Student: The target is a DUF3887 domain-containing protein from Aquimarina: MRKLTYVLLLFGFHFGFAQTDADYDKSITTAIEAFKTGDEKKVFDLFSTDLQTTLSAEKIKELLTGTVKEFGAPSGEFDFMMEEEGVKRYLIQTDVDSFMLEIKLSGDLKITSFSVH

The starting nanobody, numbered sequentially along its chain, is: QVQLQESGGGLVQAGGSLRLSCAASGTIFSRHVTGWYRQAPGKEREFVAAIMIRGKTEYADSVKGRFTISRDNAKNTVYLQMNSLKPEDTAVYYCAVWIIDSRGRLLDKYWGQGTQVTVSS

Structure prediction before any mutation:
Amino acid sequence: MRKLTYVLLLFGFHFGFAQTDADYDKSITTAIEAFKTGDEKKVFDLFSTDLQTTLSAEKIKELLTGTVKEFGAPSGEFDFMMEEEGVKRYLIQTDVDSFMLEIKLSGDLKITSFSVH
Amino acid sequence: QVQLQESGGGLVQAGGSLRLSCAASGTIFSRHVTGWYRQAPGKEREFVAAIMIRGKTEYADSVKGRFTISRDNAKNTVYLQMNSLKPEDTAVYYCAVWIIDSRGRLLDKYWGQGTQVTVSS
Repeated sequence: MRKLTYVLLLFGFHFGFAQTDADYDKSITTAIEAFKTGDEKKVFDLFSTDLQTTLSAEKIKELLTGTVKEFGAPSGEFDFMMEEEGVKRYLIQTDVDSFMLEIKLSGDLKITSFSVH
Repeated sequence: QVQLQESGGGLVQAGGSLRLSCAASGTIFSRHVTGWYRQAPGKEREFVAAIMIRGKTEYADSVKGRFTISRDNAKNTVYLQMNSLKPEDTAVYYCAVWIIDSRGRLLDKYWGQGTQVTVSS
């Protein structure tokens, strides 16, 4: 459990960073519920206007259902894996496997990048 | 219980190669997500590579094309083949496993003791 200890130690003396991680945790939790229910509106309504033009609600529904078909339904557990060029990658646990969710939030907490590996 | 033992670290010239191994007891790697992290002196631990339960791999951009993670289920061992090594790759490399129950819930994470990789210029 050293990973959790290091994260708490680092963000414990920088409370601003802990709030930023909490914002991502909320967005990931919302995404997990969208995968579980097939309700694309839960995440589409959080997209930036630009992302909405490139990734339609229909495409999001296909992404949600296809991900669950291939990898299983999310259990609710997730873990941060890495960040690159502002895009964060999270490991999403399912009942039978795991998948990577890439996500980026703008300063006003809109989703500007959203994809599955 | 779960124990992870890394091996294969050492001193190597820039441009050289090393293969790290991680042997597990108390768990079966093919049932869990496994991976490698590294930590350089004075820096935070960072993700290097992971292999998913069904075999898909993920890499940090800084190592893509140079490092390869693989799993030998018969030996219950995960490997990190590191090619084209750079001084910036110098770090302690840690093996990690995410223990997942039959319902897909994360029960725990385990880390190895680490193996030192030093890349000289």

All structures and binding effects here are computed, not measured.

Which better describes the nanobody's Arg54Tyr mutant: a stronger binder than the start, or a weaker one?

Tutor: A weaker one, by prediction. Arg54, in CDR2, hydrogen-bonds to the target's Glu70 backbone and lies against its Asp97. Tyrosine removes a positive charge beside acidic residues, which may matter, but the mutant cannot be placed reliably enough to read its contacts. Arg54 stays.

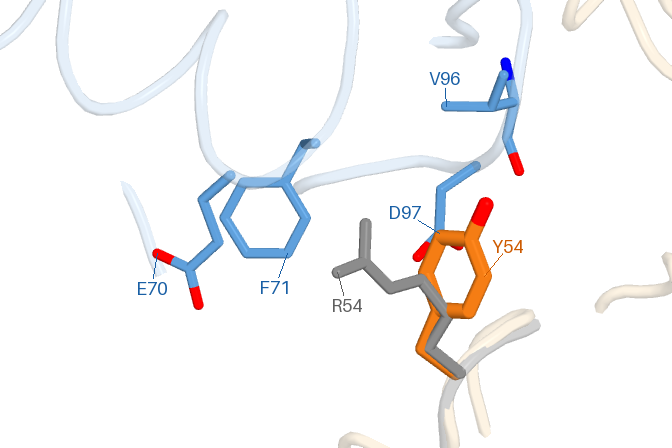
Arg54Tyr laid onto the earlier pose near target Glu70, Phe71, Val96 and Asp97, with the old side chain gray, the new orange and target residues blue. In every panel, a dashed line is a polar contact in that particular model; the text goes by what most predictions agree on, which may be fewer bonds.

Student: What does Ile100Thr do to the strength of the complex?

Tutor: It is predicted to strengthen it greatly, and becomes the working design. Both side chains at this CDR3 position rest against the target's Gln93. Binder Ala60 gains contact with target Met82, while binder Lys56 stops leaning on target His117 and Lys64 no longer sits near the like-charged target Arg89. A smaller, polar residue may suit the glutamine better, though these contacts hardly explain so large a gain.

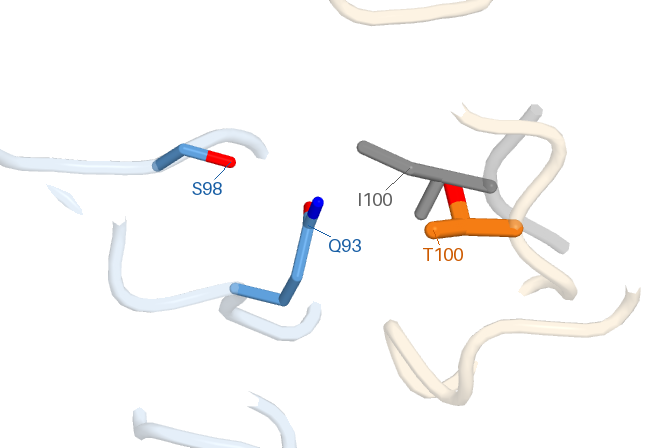
Ile100Thr beside target Gln93 and Ser98.

Student: Is Trp98Phe + Thr100Leu + Gly104Leu tolerated without loss of affinity?

Tutor: No, predicted affinity falls sharply, and all are discarded. In CDR3, Trp98 hydrogen-bonds to target Asp79 and covers Met81 and Leu91, Thr100 meets target Gln93, and Gly104's backbone bonds to target Ser75. Phenylalanine lacks tryptophan's hydrogen-bond donor, and the leucines add greasy bulk, but without a trustworthy pose or separate mutants the cause is unresolved.

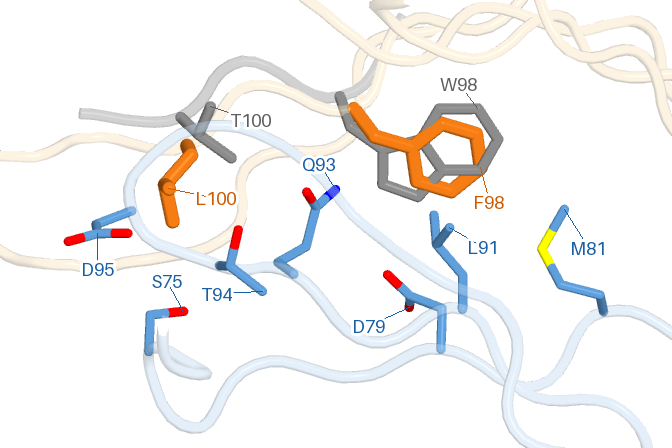
Trp98Phe and Thr100Leu near target Asp79, Met81, Leu91 and Gln93.

Student: Give me a call on Tyr59Ile: keep, cut, or indifferent?

Tutor: Cut; modelled binding worsens. Tyr59, in CDR2, bonds through its backbone to target Arg89, whereas isoleucine only grazes Arg89 and Met82. Binder Arg54 gains a salt bridge to target Asp97 but leaves Val96, and binder Ala60 leaves target Met82. Replacing a flat ring with a branched side chain may unsettle this stretch of the nanobody.

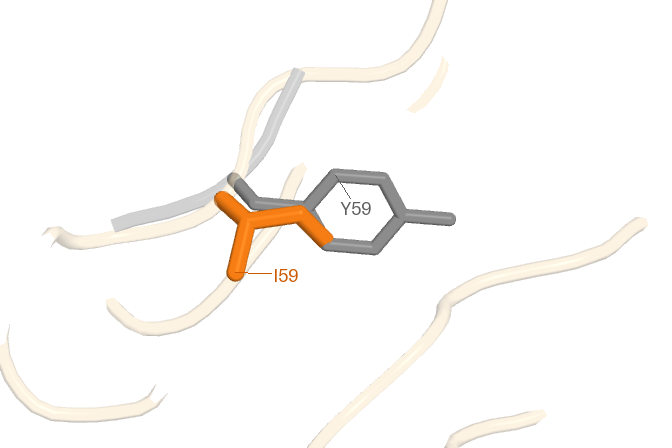
Tyr59Ile, with no target residue close enough to be drawn.

Student: Predict the consequence of Met52Phe for target engagement.

Tutor: Probably weaker engagement, so Met52 remains. This CDR2 methionine sits against target Leu91 and Met100. Phenylalanine keeps those partners and adds Ser98 and Phe99, so the contacts don't explain the loss. A rigid ring may fit less comfortably among its present neighbours.

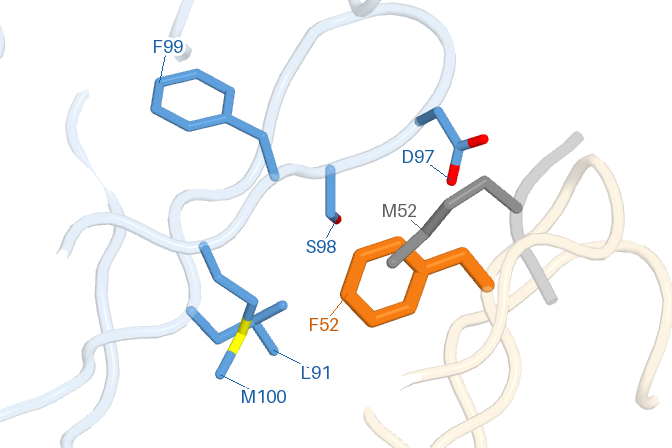
Met52Phe beside target Leu91, Ser98, Phe99 and Met100.

Student: Is Val33Ile + Arg54Tyr + Lys109Asp a stronger binder than the working design, or a weaker one?

Tutor: Much weaker in the prediction, with no dependable pose, so it is dropped. Val33, in CDR1, touches target Leu91; Arg54 engages target Glu70, Val96 and Asp97; and Lys109, in CDR3, forms a salt bridge with target Asp79. Aspartate at 109 could turn that attraction into repulsion, but Arg54Tyr is already unfavorable alone, and the blame cannot be divided.

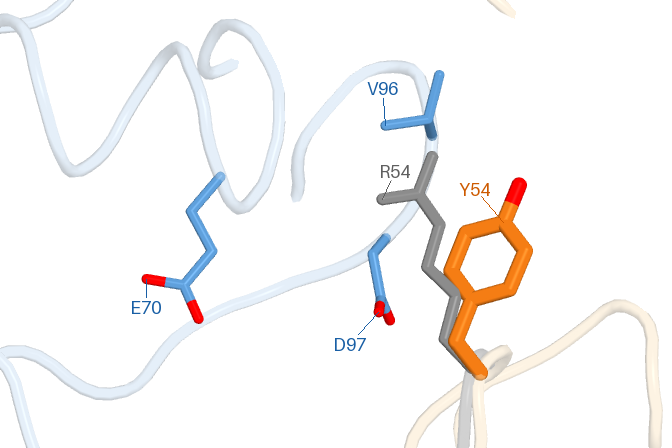
Arg54Tyr laid onto the earlier pose near target Glu70, Val96 and Asp97.

Student: How does Ile53Pro + Gly104Arg affect the strength of the complex?

Tutor: It strengthens the computed complex, and both changes enter the working design. Pro53, in CDR2, stays against target Asp97 but loses isoleucine's backbone hydrogen bond to it. Arg104 gives up glycine's bond to target Ser75 and finds no lasting partner.

Elsewhere, binder Tyr37 bonds to the target's Met81 backbone, Asp61's backbone bonds to target Glu84, and Trp98 settles against target Asp79. Binder Ala60, Thr100 and Leu106 ease away from target Met82, Gln93 and Glu77, respectively. Proline might stiffen the loop, or arginine might complement the acidic surface, but neither can be credited alone.

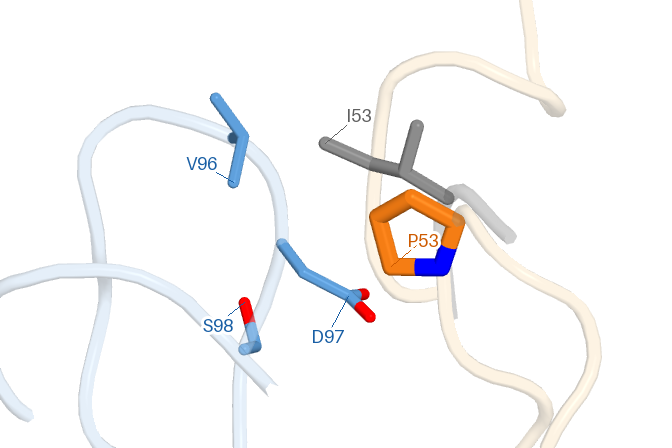
Ile53Pro beside target Val96, Asp97 and Ser98.

Student: Is Tyr59Phe + Leu106Tyr tolerated?

Tutor: Yes, with predicted affinity about unchanged, and the working design stands. Tyr59 now only brushes target Arg89, and phenylalanine brushes Arg89 and Met82. In CDR3, either residue at 106 merely skims target Glu77. Such marginal contacts may leave little to gain or lose, although binder Tyr37's bond to target Met81 disappears.

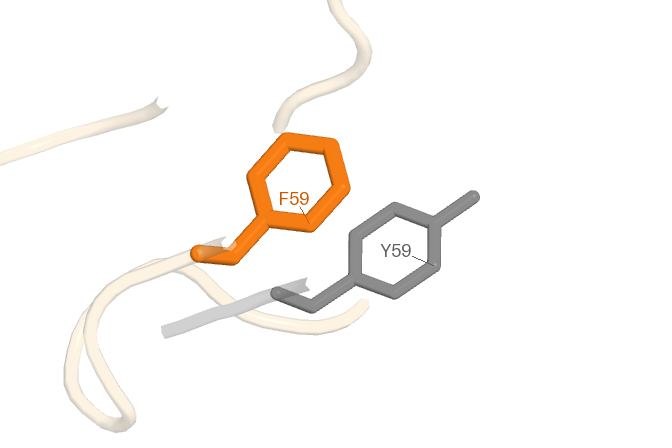
Tyr59Phe, with no target residue near enough to appear.

Student: Keep, cut, or indifferent on Val33Ile + Thr100Ser + Lys109Leu?

Tutor: Cut; predicted binding worsens greatly. Ile33 keeps target Leu91 and adds Ser98, while Ser100 touches target Glu77, as Thr100 now does. Leu109 cannot make lysine's salt bridge and scarcely reaches target Asp79, and binder Pro53 leaves target Asp97. The lost charge pair is a plausible cause, though it isn't isolated.

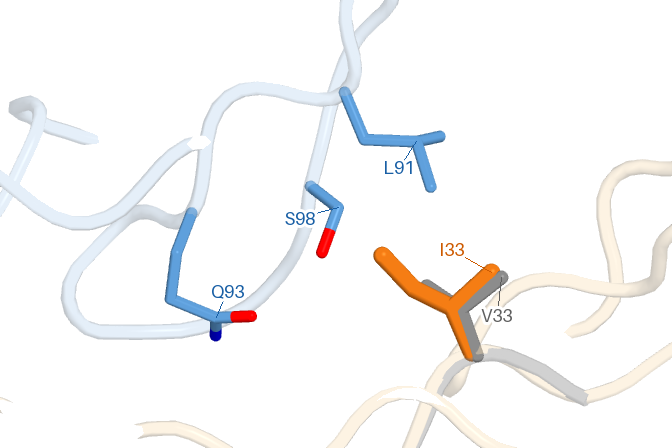
Val33Ile near target Leu91, Gln93 and Ser98, with the old binder laid onto the new pose.

Student: What do you expect from Arg105His + Leu107Arg?

Tutor: Probably far weaker engagement, so neither is kept. Position 105 stays peripheral, with histidine grazing target Ser75 as well as Glu77. Leu107, also in CDR3, nestles among target Glu77, Phe78, Asp79, Leu91 and Gln93. Arginine gains a salt bridge to Asp79 and a bond to Phe78's backbone, but abandons Leu91 and Gln93. Binder Tyr37 also loses its bond to target Met81. I infer that new polar contacts may not repay the lost nonpolar fit.

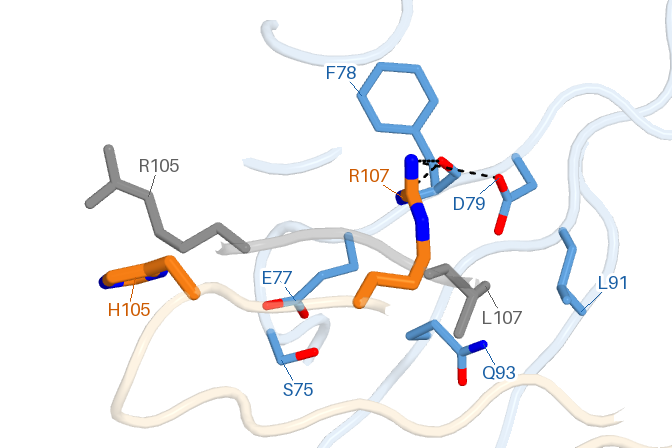
Leu107Arg and Arg105His near target Ser75, Glu77, Phe78, Asp79, Leu91 and Gln93.

Student: Which describes Lys56Tyr + Trp98Met + Ser102Ala: stronger or weaker?

Tutor: Far weaker, as modelled, and it is set aside. Lys56, in CDR2, touches target Phe71 and His117 and bonds to the latter's backbone; tyrosine keeps only a glancing contact with His117. Met98 retains target Met81 but loses tryptophan's hold on Asp79 and Leu91. Position 102 hardly meets target Glu77 either way.

Binder Tyr37 loses its bond to target Met81, Pro53 leaves target Asp97, and Arg54 trades its backbone bond to Asp97 for a salt bridge. The losses at 56 and 98 are both reasonable suspects.

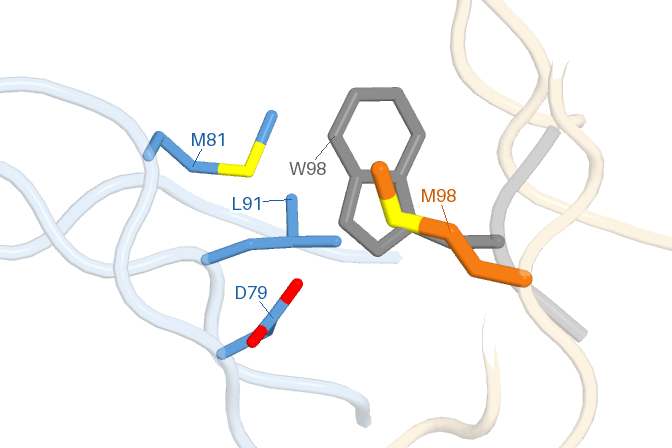
Trp98Met beside target Asp79, Met81 and Leu91.

Student: What does Tyr59Phe alone do to the complex?

Tutor: Nothing notable in the prediction, so Tyr59 stays. Phenylalanine's backbone bonds to target Arg89, which tyrosine was only brushing, and binder Asp61 gains a salt bridge to that arginine, without evident benefit. Given the isoleucine result, the ring seems to matter more than its hydroxyl.

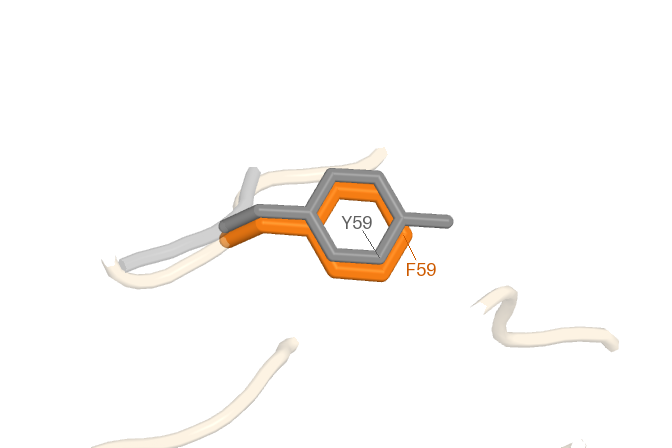
Tyr59Phe, with no target residue within drawing range.

Student: Does the present working design tolerate Arg54Tyr?

Tutor: No, predicted affinity is lost, and arginine is retained. Tyrosine still lies against target Asp97, but the hydrogen bonds to Asp97 and the Glu70 backbone vanish, and binder Pro53 slips off Asp97. This suggests that a flexible, positive hydrogen-bond donor suits this acidic spot better than a ring.

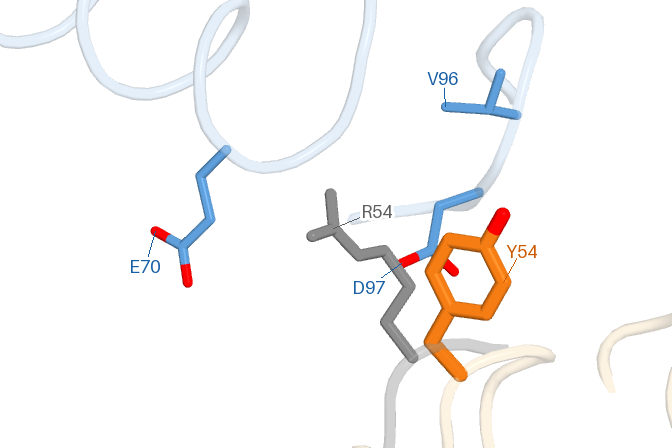
Arg54Tyr beside target Glu70, Val96 and Asp97.

Student: What is your call on Glu58Asp?

Tutor: Keep; computed binding improves, making this the working design. Glu58, in CDR2, forms a salt bridge with target Arg89 and touches Met100. Aspartate preserves both, fits against Arg89 and adds a hydrogen bond to target His117. Binder Ala60 regains target Met82, while Leu107 eases off target Asp79. The shorter side chain seems to position the same charge better.

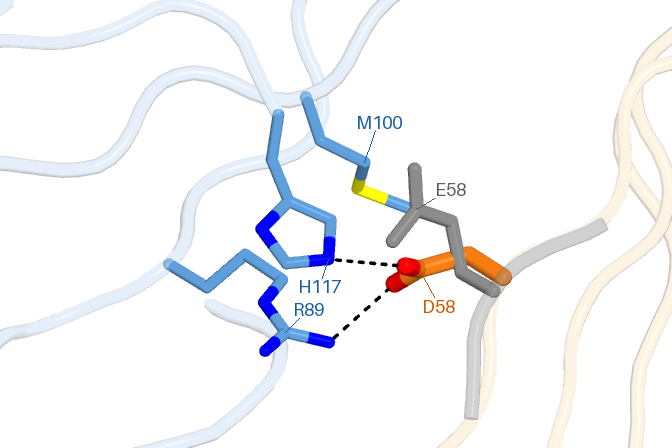
Glu58Asp among target Arg89, Met100 and His117.

Student: Predict the consequence of Val33Thr + Met52Phe + Lys56Arg.

Tutor: Probably stronger engagement, and all are carried forward. Thr33 keeps valine's contact with target Leu91, and its hydroxyl allows a bond to Ser98. Phe52 adds target Ser98 to Leu91 and Met100. Arg56 stays against target Phe71, exchanging lysine's bond to the His117 backbone for a salt bridge to Asp97 and a bond to Ser98's backbone. Met52Phe was unfavorable alone in an earlier design, so it may either suit its new neighbours or be outweighed by their gains.

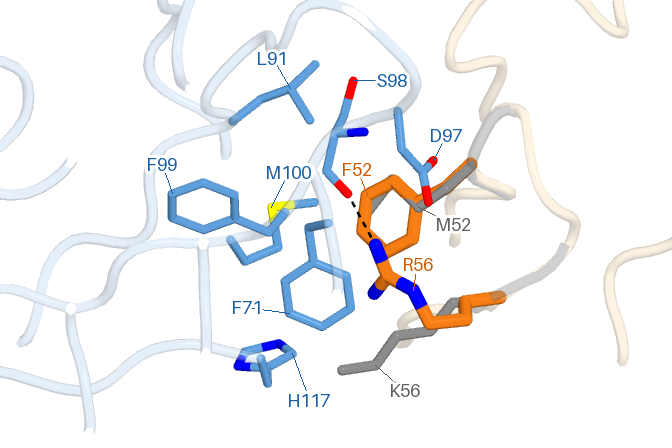
Met52Phe and Lys56Arg near target Phe71, Leu91, Asp97, Ser98, Met100 and His117.

Student: Is Arg54Ile + Arg56His + Leu107Phe stronger or weaker than that?

Tutor: Weaker, by prediction, so it is not adopted. Ile54 keeps its contact and backbone bond with target Asp97 but loses Val96. His56 retains target Phe71 while losing the Asp97 salt bridge and Ser98 bond. Phe107 touches the same residues as leucine, and binder Thr100 and Lys109 gain contact with target Gln93 and Asp79, respectively. Removing positive charge around Asp97 is a plausible cause, though not separately tested.

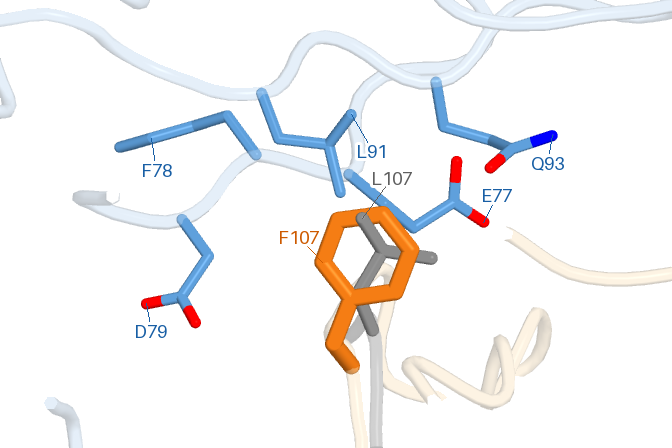
Leu107Phe among target Glu77, Phe78, Asp79, Leu91 and Gln93.

Student: Which design is best overall?

Tutor: The one carrying Val33Thr + Met52Phe + Ile53Pro + Lys56Arg + Glu58Asp + Ile100Thr + Gly104Arg. It is predicted to bind far better than the start, with a confidently modelled interface.

Its sequence is: QVQLQESGGGLVQAGGSLRLSCAASGTIFSRHTTGWYRQAPGKEREFVAAIFPRGRTDYADSVKGRFTISRDNAKNTVYLQMNSLKPEDTAVYYCAVWITDSRRRLLDKYWGQGTQVTVSS

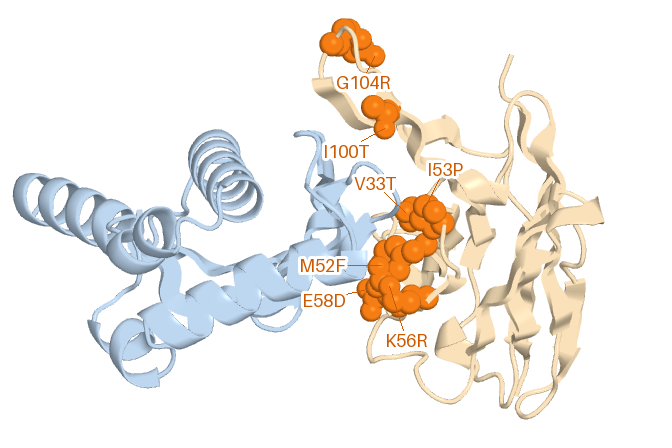
The whole final complex, with the target pale blue, the binder pale orange and side chains that differ from the start as orange spheres.

Student: What does this target want from a binder?

Tutor: The predictions favor nonpolar cover for its strand surface, edged with complementary charges. Binder Phe47, Phe52, Trp98 and Leu107 cover the patch formed by target Met81, Met82, Leu91 and Met100, with Trp98 also bonding to Asp79. Around it, they favor arginines at binder positions 54 and 56 by target Asp97, a short acid at 58 by target Arg89 and His117, and lysine at 109 facing target Asp79. Small, polar threonine suits binder position 100 and, as part of a combination, 33. Position 59 accepts either tyrosine or phenylalanine.

They argue against tyrosine at 54 and isoleucine at 59. Less certainly, because these changes come in groups, they discourage shrinking Trp98, putting a charge at 107, or removing the positive charge at 56 or 109. Extra contacts alone do not ensure better predicted binding.